The starting design is a 76-residue minibinder that sits with its first helix against the target, a DUF4333 domain-containing protein from Actinomycetota.

Target: MVKTLLTSCGAALALSACSFSFGGLDYDRLEEEITKKLDESYSSIDQKVSSVTCPEQSPSPKAGSTFDCTAEVGGQTVRVGVTVKDDDYNVSYETRDTLYELPTVADTLGEEVSKQVGFPVTVDCGEGLKAVEVGTTFDCTASDEQGAERTVQVTAAPVGEDDSWELLDS

Starting binder: MSELKPITFDEYFDVQDDSELISVREDEDGDYVYFIYRKKDPRLNPGGYLYLQIEKRENGKLVPVGLLKYKPEELQ

Predicted structure:
Amino acid sequence: MVKTLLTSCGAALALSACSFSFGGLDYDRLEEEITKKLDESYSSIDQKVSSVTCPEQSPSPKAGSTFDCTAEVGGQTVRVGVTVKDDDYNVSYETRDTLYELPTVADTLGEEVSKQVGFPVTVDCGEGLKAVEVGTTFDCTASDEQGAERTVQVTAAPVGEDDSWELLDS
Amino acid sequence: MSELKPITFDEYFDVQDDSELISVREDEDGDYVYFIYRKKDPRLNPGGYLYLQIEKRENGKLVPVGLLKYKPEELQ
């Protein structure tokens, strides 16, 4: 059974900022905008982005093309996909990785798994932060009161969408 | 059902894998559905337990909200 998990990590689904410069895409301005949006998003977990790097594209990107920037946050790397919308270098961007605060995920899963199975379950997802590619999975360990363990598999959803999870018989 | 007991992961998955449905009942309001299972192989259930799966009706679909075990002779 797959259950939806609401994450407490506030990663931004950032849409479109005008990025403008004479003669091409202003990568410095794009990095500043992404930094600002991610800092706003990660304030709920007391994190600030330490750097954003948007590699300069050569030749200048055409409308419809995409490339990735990377953000460094709390020892994790979060990819940010940039889409060039038009020949005036208007862009949109969104995170390709969702950043999780693992103890908070574990607390939420513990409540949700216990509700599903009808007996108390404790979940351990590890410590700290983890960036997970959207659409991929990571595992946590569920323990019952007798110490038996099972895997809870979490599927990472885009920021602003509910994650899903499944309690496995392994 | 004077003594309902919670189950463990091993029991939870065993019920999913090796049980037959013997009774289904809804409450009068239709908000809850109660499924009673028995293990198909009685050698794997020396305690003589039946298993009660409780599901809640939400938006036209059933959602599991509990799985408990009990002994039928202890319902007195």

Every structure and every effect on binding described here comes from computation, not from a laboratory measurement.

On the binder's helix, F9 nestles among target residues F119, V121, A142, S143, D144, A148, R150 and L167, with D10, Y12 and F13 making contacts alongside it. In the preceding loop, I7 rests on target F119 and T8 on target Q146. Each mutant carries one replacement in the template, meaning the best binder so far.

## Mutant 1: D10W

What does D10W do to the interaction with the target?

Prediction: It loosens the interaction. In the template, helix residue D10 forms a salt bridge with target R150. Tryptophan is bulky and uncharged, and the mutant cannot be placed reliably on the target, plausibly because that charge pairing is gone. D10 stays.

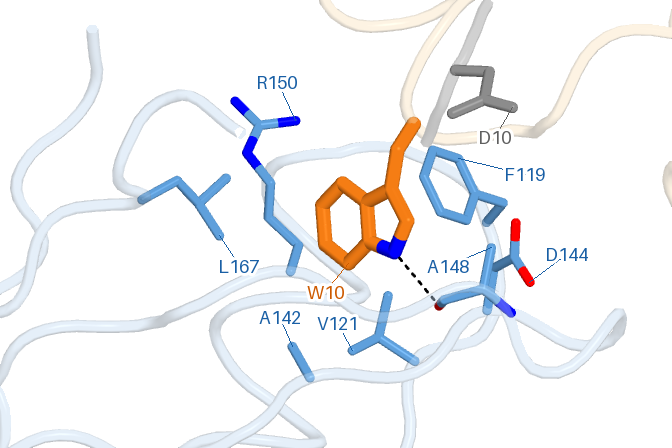
D10W near target R150, D144 and A148, with the old side chain gray, the new one orange and target residues blue. Only one of the repeated predictions is pictured each time, with dashes for its possible hydrogen bonds; the text follows the consensus of the predictions, so the two can differ.

## Mutant 2: Y12N

Would you expect Y12N to help this binder engage the target?

Prediction: No, it should hinder engagement. Helix residue Y12 lies against target V117 and F119 and hydrogen-bonds to Q116. With asparagine, no dependable binding mode emerges. A short polar side chain probably cannot cover this hydrophobic patch, and Y12 is retained.

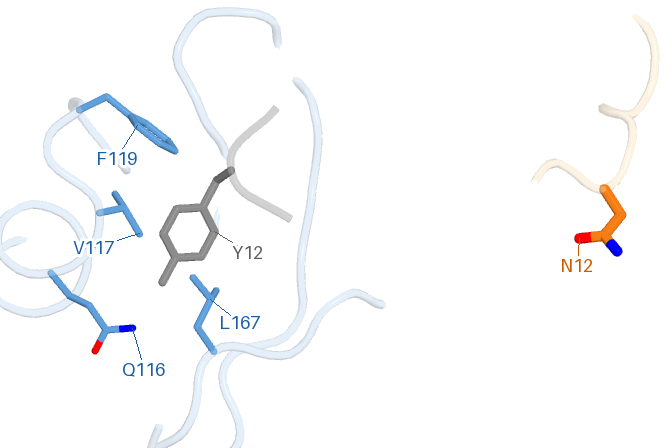
Y12N laid onto the template's pose, with target Q116, V117, F119 and L167.

## Mutant 3: Y12H

In terms of binding, is Y12H an improvement or a regression over the template?

Prediction: A regression. Histidine keeps a ring where tyrosine meets target V117 and F119, yet the binder's placement is again uncertain. Taken with asparagine, this suggests that the patch needs a larger, less polar surface. The template keeps tyrosine.

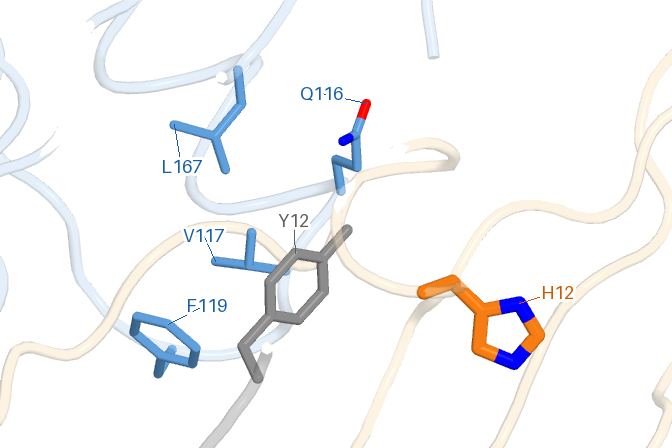
Y12H superimposed on the template's pose, beside target Q116, V117 and F119.

## Mutant 4: V63A

Is binding to the target worse or better with V63A?

Prediction: Neither; it is essentially unchanged. V63, on the binder's fourth strand, only grazes target K3, and alanine makes no lasting contact. There seems to be little to lose by trimming this side chain. The replacement is not adopted.

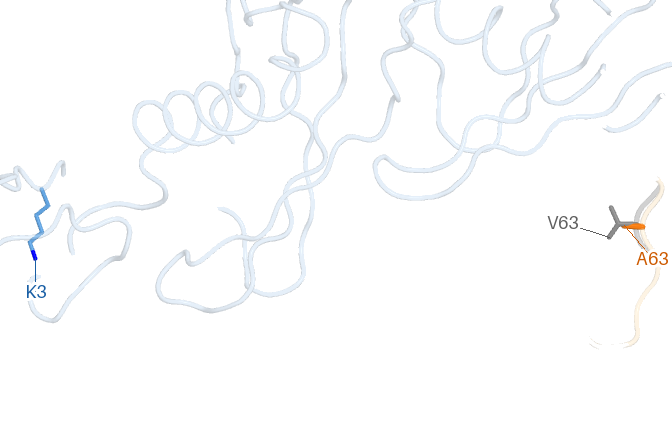
V63A beside target K3.

## Mutant 5: V63I

What does V63I do to the interaction?

Prediction: Nothing notable; the interaction holds. Although larger than valine, isoleucine does not turn the brush with target K3 into a stable contact, as would be expected at the fringe of an interface. V63 remains.

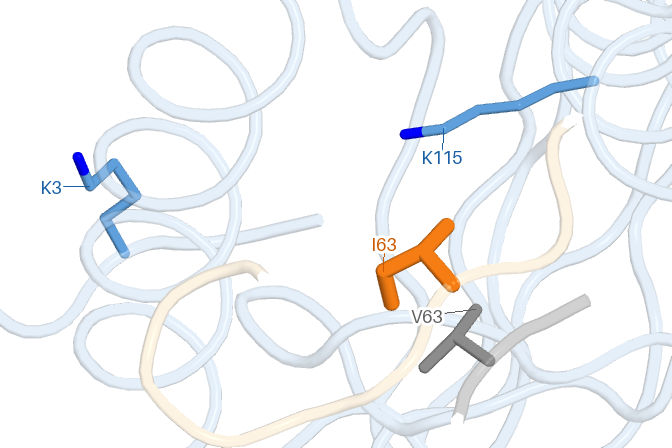
V63I with target K3 and K115.

## Mutant 6: V15L

Would you expect V15L to help the binder engage the target?

Prediction: Yes, it should help. Neither valine nor leucine at this helix position touches the target consistently, so contacts do not explain the gain. Leucine generally suits helices better than beta-branched valine and might steady this one. V15L joins the template.

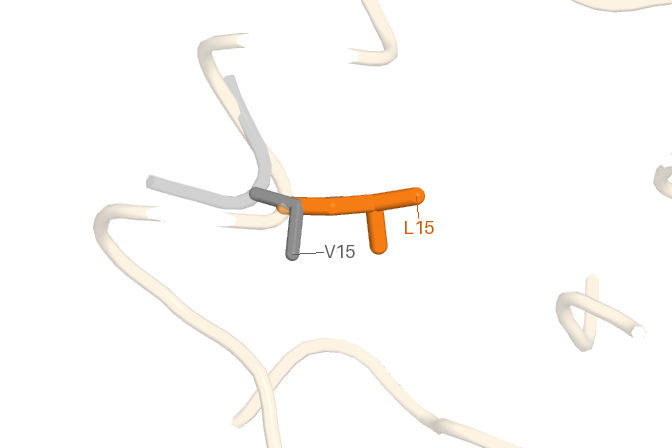
V15L, with no target residue close enough to be drawn.

## Mutant 7: F9R

For binding, is F9R an improvement or a regression?

Prediction: A large regression. Binder F9 fits against target F119, V121, A142, L167 and their neighbours, and makes a backbone hydrogen bond to target D144. The arginine mutant finds no convincing position. Its charge is probably unwelcome among these nonpolar side chains, especially next to target R150. F9 stays.

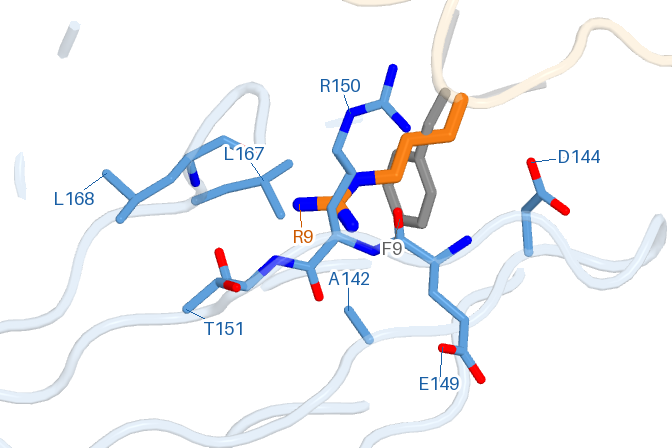
F9R laid onto the template's pose, among target A142, D144, R150 and L167.

## Mutant 8: G66A

Is binding worse or better with G66A?

Prediction: Better. This fourth-strand position only skims target G118, both before and after the replacement, so the contacts offer no explanation. Alanine restricts the backbone more than glycine does and may help hold the strand in shape. G66A is carried forward with V15L.

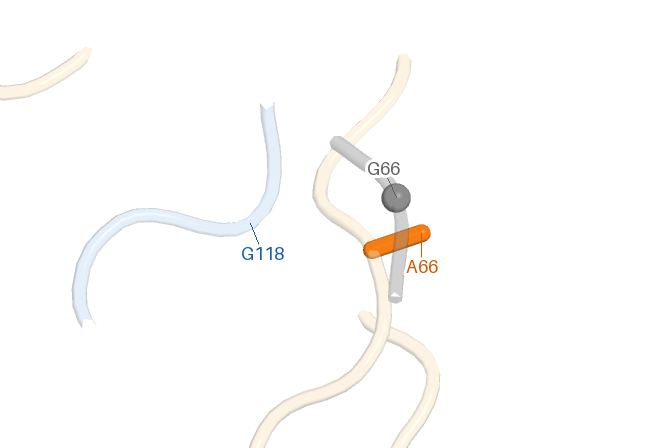
G66A next to target G118.

## Mutant 9: F13L

How does F13L affect the interaction with the target?

Prediction: It loosens the interaction greatly. Helix residue F13 lies across target R150, L167, L168 and D169, whereas the leucine mutant has no trustworthy fit. Hydrophobicity alone appears insufficient, perhaps because a branched side chain cannot match a broad, flat ring. The template is unchanged.

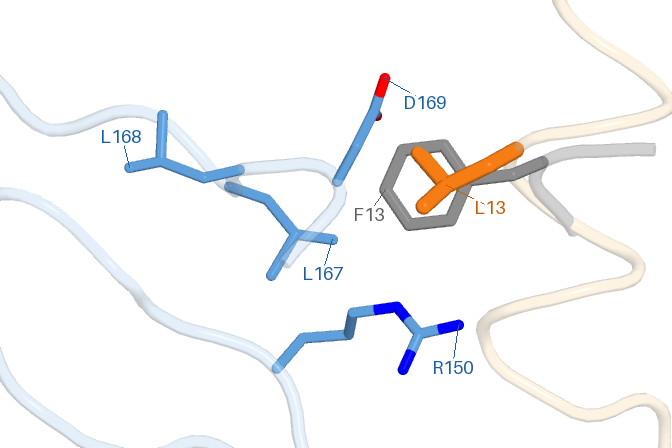
F13L with target R150, L167, L168 and D169.

## Mutant 10: F13K

Should F13K help the binder engage the target?

Prediction: No, it should hinder engagement. Lysine leans on target D169 and forms a salt bridge with it, but gives up the ring's contacts with target R150, L167 and L168. Binder F9 also loses touch with target A148. The new charge pair seems to repay only part of the lost packing, and F13 is kept.

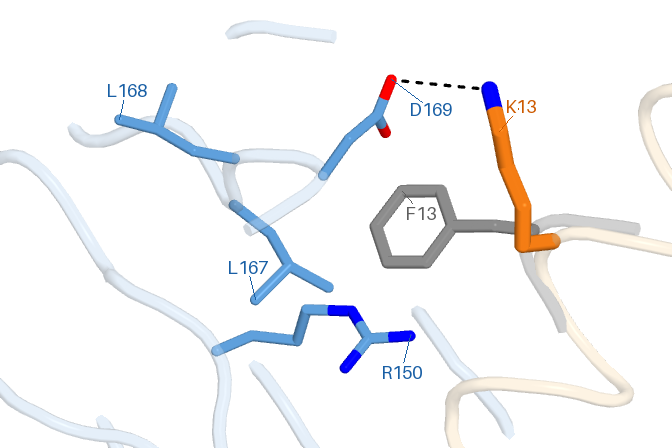
F13K beside target R150, L167, L168 and D169.

## Mutant 11: L67D

In terms of binding, does L67D improve on the template or fall behind it?

Prediction: Neither; it performs on par. Binder L67, on the fourth strand, shares a backbone-to-backbone hydrogen bond with target G118. Aspartate preserves it and adds packing against target V117 and G118, but the cost of partly burying a charge may cancel the benefit. L67D is not adopted.

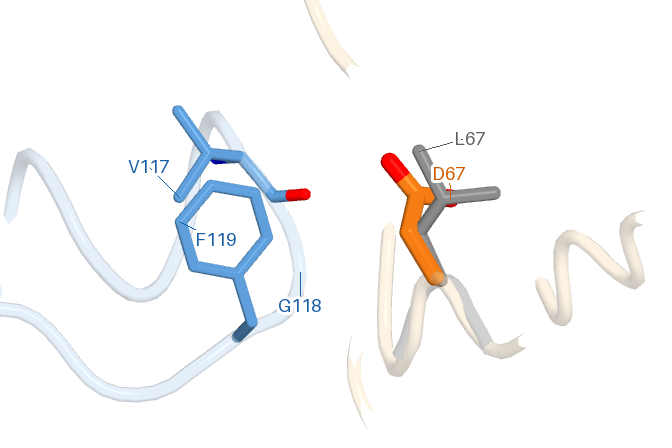
L67D with target V117, G118 and F119.

## Mutant 12: V65L

Does V65L make binding worse or better?

Prediction: Neither; it stays about the same. At this fourth-strand position, valine and leucine alike make only glancing contact with target G118, so the added bulk apparently finds nothing to grip. V65 stays.

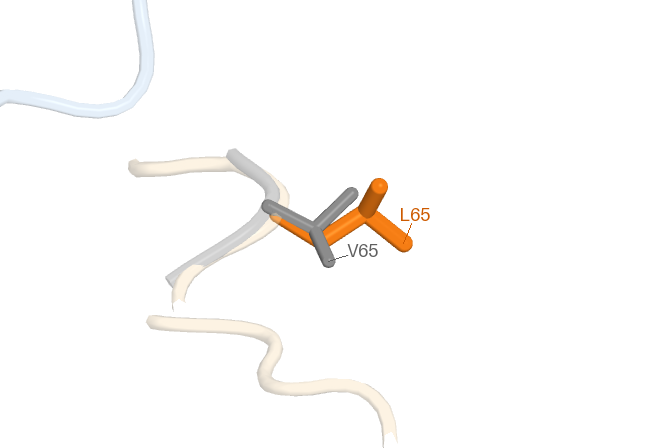
V65L, with no target residue near enough to show.

## Mutant 13: F9Y

What does F9Y do to the interaction?

Prediction: It loosens the interaction sharply. Tyrosine adds just a hydroxyl to the ring lodged among target V121, A142 and L167, yet the complex no longer takes a reliable shape. The site probably lacks either the room or a hydrogen-bond partner for that polar tip. F9 is retained.

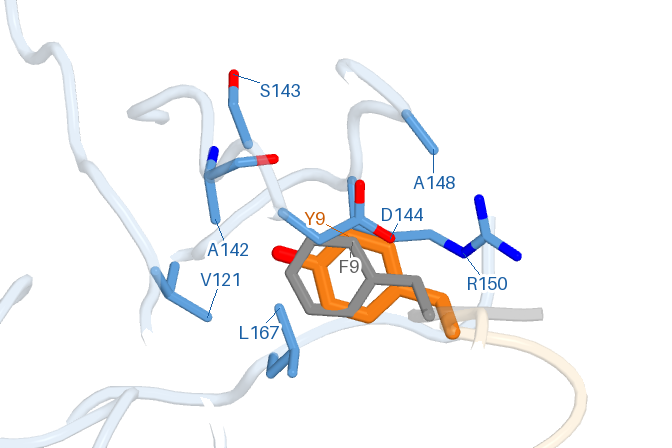
F9Y among target V121, A142, D144, R150 and L167.

## Mutant 14: F13H

Would you expect F13H to help engagement?

Prediction: No, it should hinder it. Histidine keeps contact with target R150, L167 and D169 and hydrogen-bonds to R150 and D169, but loses L168. Elsewhere, binder Y12 gains a hydrogen bond to target Q116 and contact with L167, while binder D17 comes near the like-charged target D169. As with lysine, polar bonds seem only a partial substitute for phenylalanine's packing, so F13 remains.

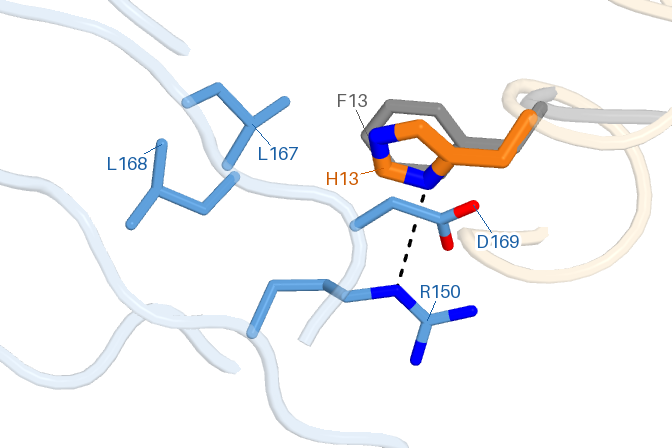
F13H with target R150, L167, L168 and D169.

## Mutant 15: V63Q

Is V63Q an improvement or a regression in binding?

Prediction: Neither; it matches the template. In the current template, V63 rests against target K115, while glutamine holds no persistent contact. Smaller, larger and polar side chains all fare alike here, suggesting that the position contributes little. Valine stays.

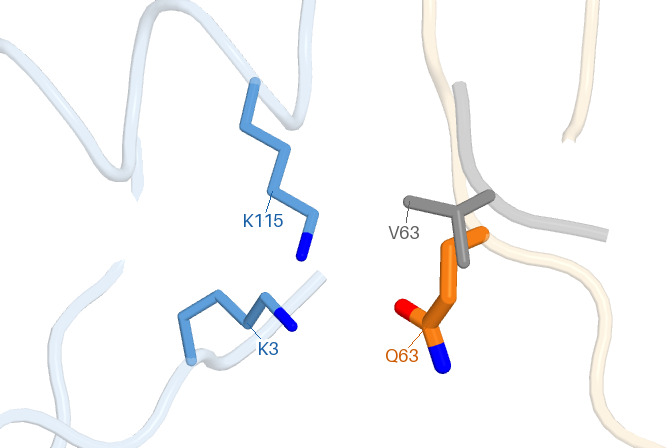
V63Q near target K3 and K115.

## Mutant 16: L67N

Is binding to the target worse or better with L67N?

Prediction: Much better. Asparagine keeps leucine's backbone hydrogen bond with target G118, settles against that residue and adds a hydrogen bond to the backbone of target V117. Binder F9 meanwhile loses contact with target A148. An amide can donate a hydrogen bond to a backbone carbonyl, which neither leucine's nor charged aspartate's side chain can do, and this likely explains the difference. L67N enters the template.

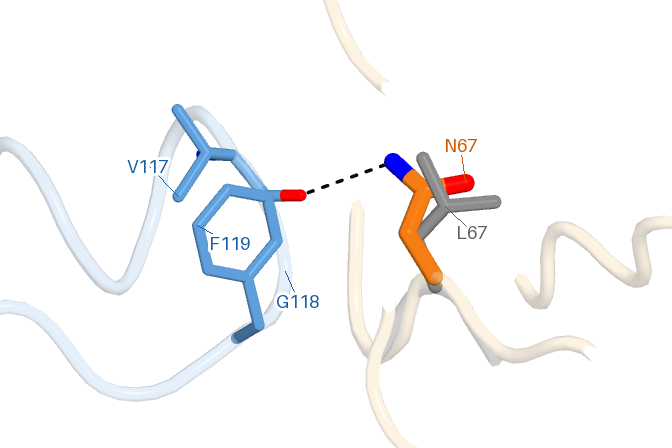
L67N beside target V117, G118 and F119.

## Mutant 17: F9M

What does F9M do to the interaction with the target?

Prediction: Nothing notable; the interaction holds. Methionine reaches the same target residues as phenylalanine and keeps the backbone hydrogen bond to D144, although binder T8 loses contact with target Q146. Set against arginine and tyrosine, this suggests that the site needs a well-fitting nonpolar group, with or without a ring. The template keeps F9.

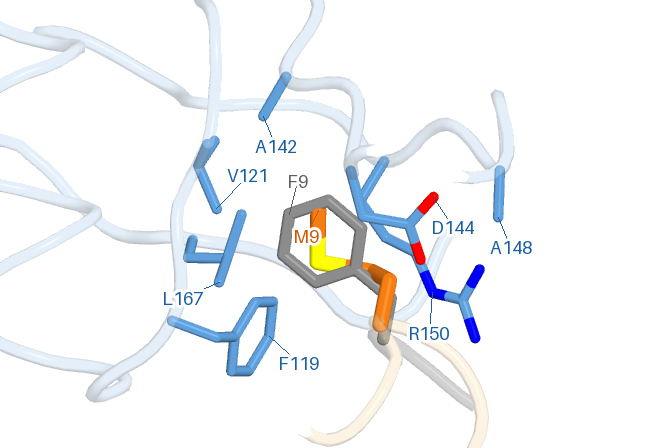
F9M among target F119, V121, A142 and L167.

## What the target asks of a binder

The best design carries V15L, G66A and L67N. It is predicted to bind far better than the starting design, and its interface is modelled with confidence.

Final binder: MSELKPITFDEYFDLQDDSELISVREDEDGDYVYFIYRKKDPRLNPGGYLYLQIEKRENGKLVPVANLKYKPEELQ

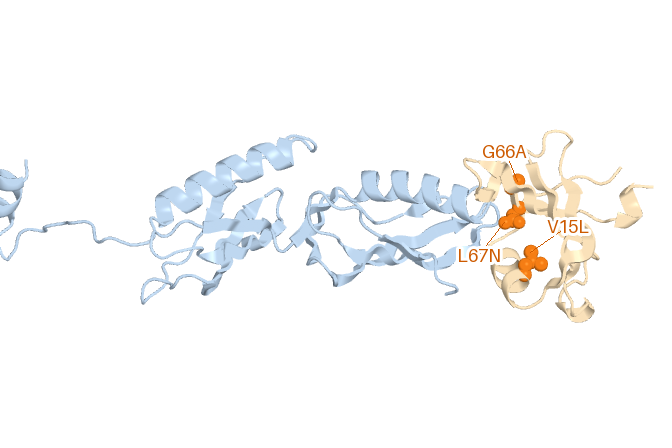
The final complex, with the target pale blue, the binder pale orange and the V15L, G66A and L67N side chains as orange spheres.

The predictions favor an interface carried by the binder's first helix. Position 9 needs a sizeable nonpolar side chain, phenylalanine or methionine, for the site around target F119, V121, A142 and L167. Of the residues tried, aspartate does best at 10, paired with target R150, tyrosine at 12, over target V117 and F119, and phenylalanine at 13, across target R150 and L167 to D169.

On the fourth strand, the predictions favor asparagine at 67, a neutral side chain that hydrogen-bonds to the target's backbone. Binder L15 and A66 are also preferred, possibly for supporting the fold, while the replacements tried at 63 and 65 matter little. The predictions argue against arginine or tyrosine at 9, tryptophan at 10, smaller polar residues at 12, and giving up the phenyl ring at 13, even for a new salt bridge or hydrogen bonds.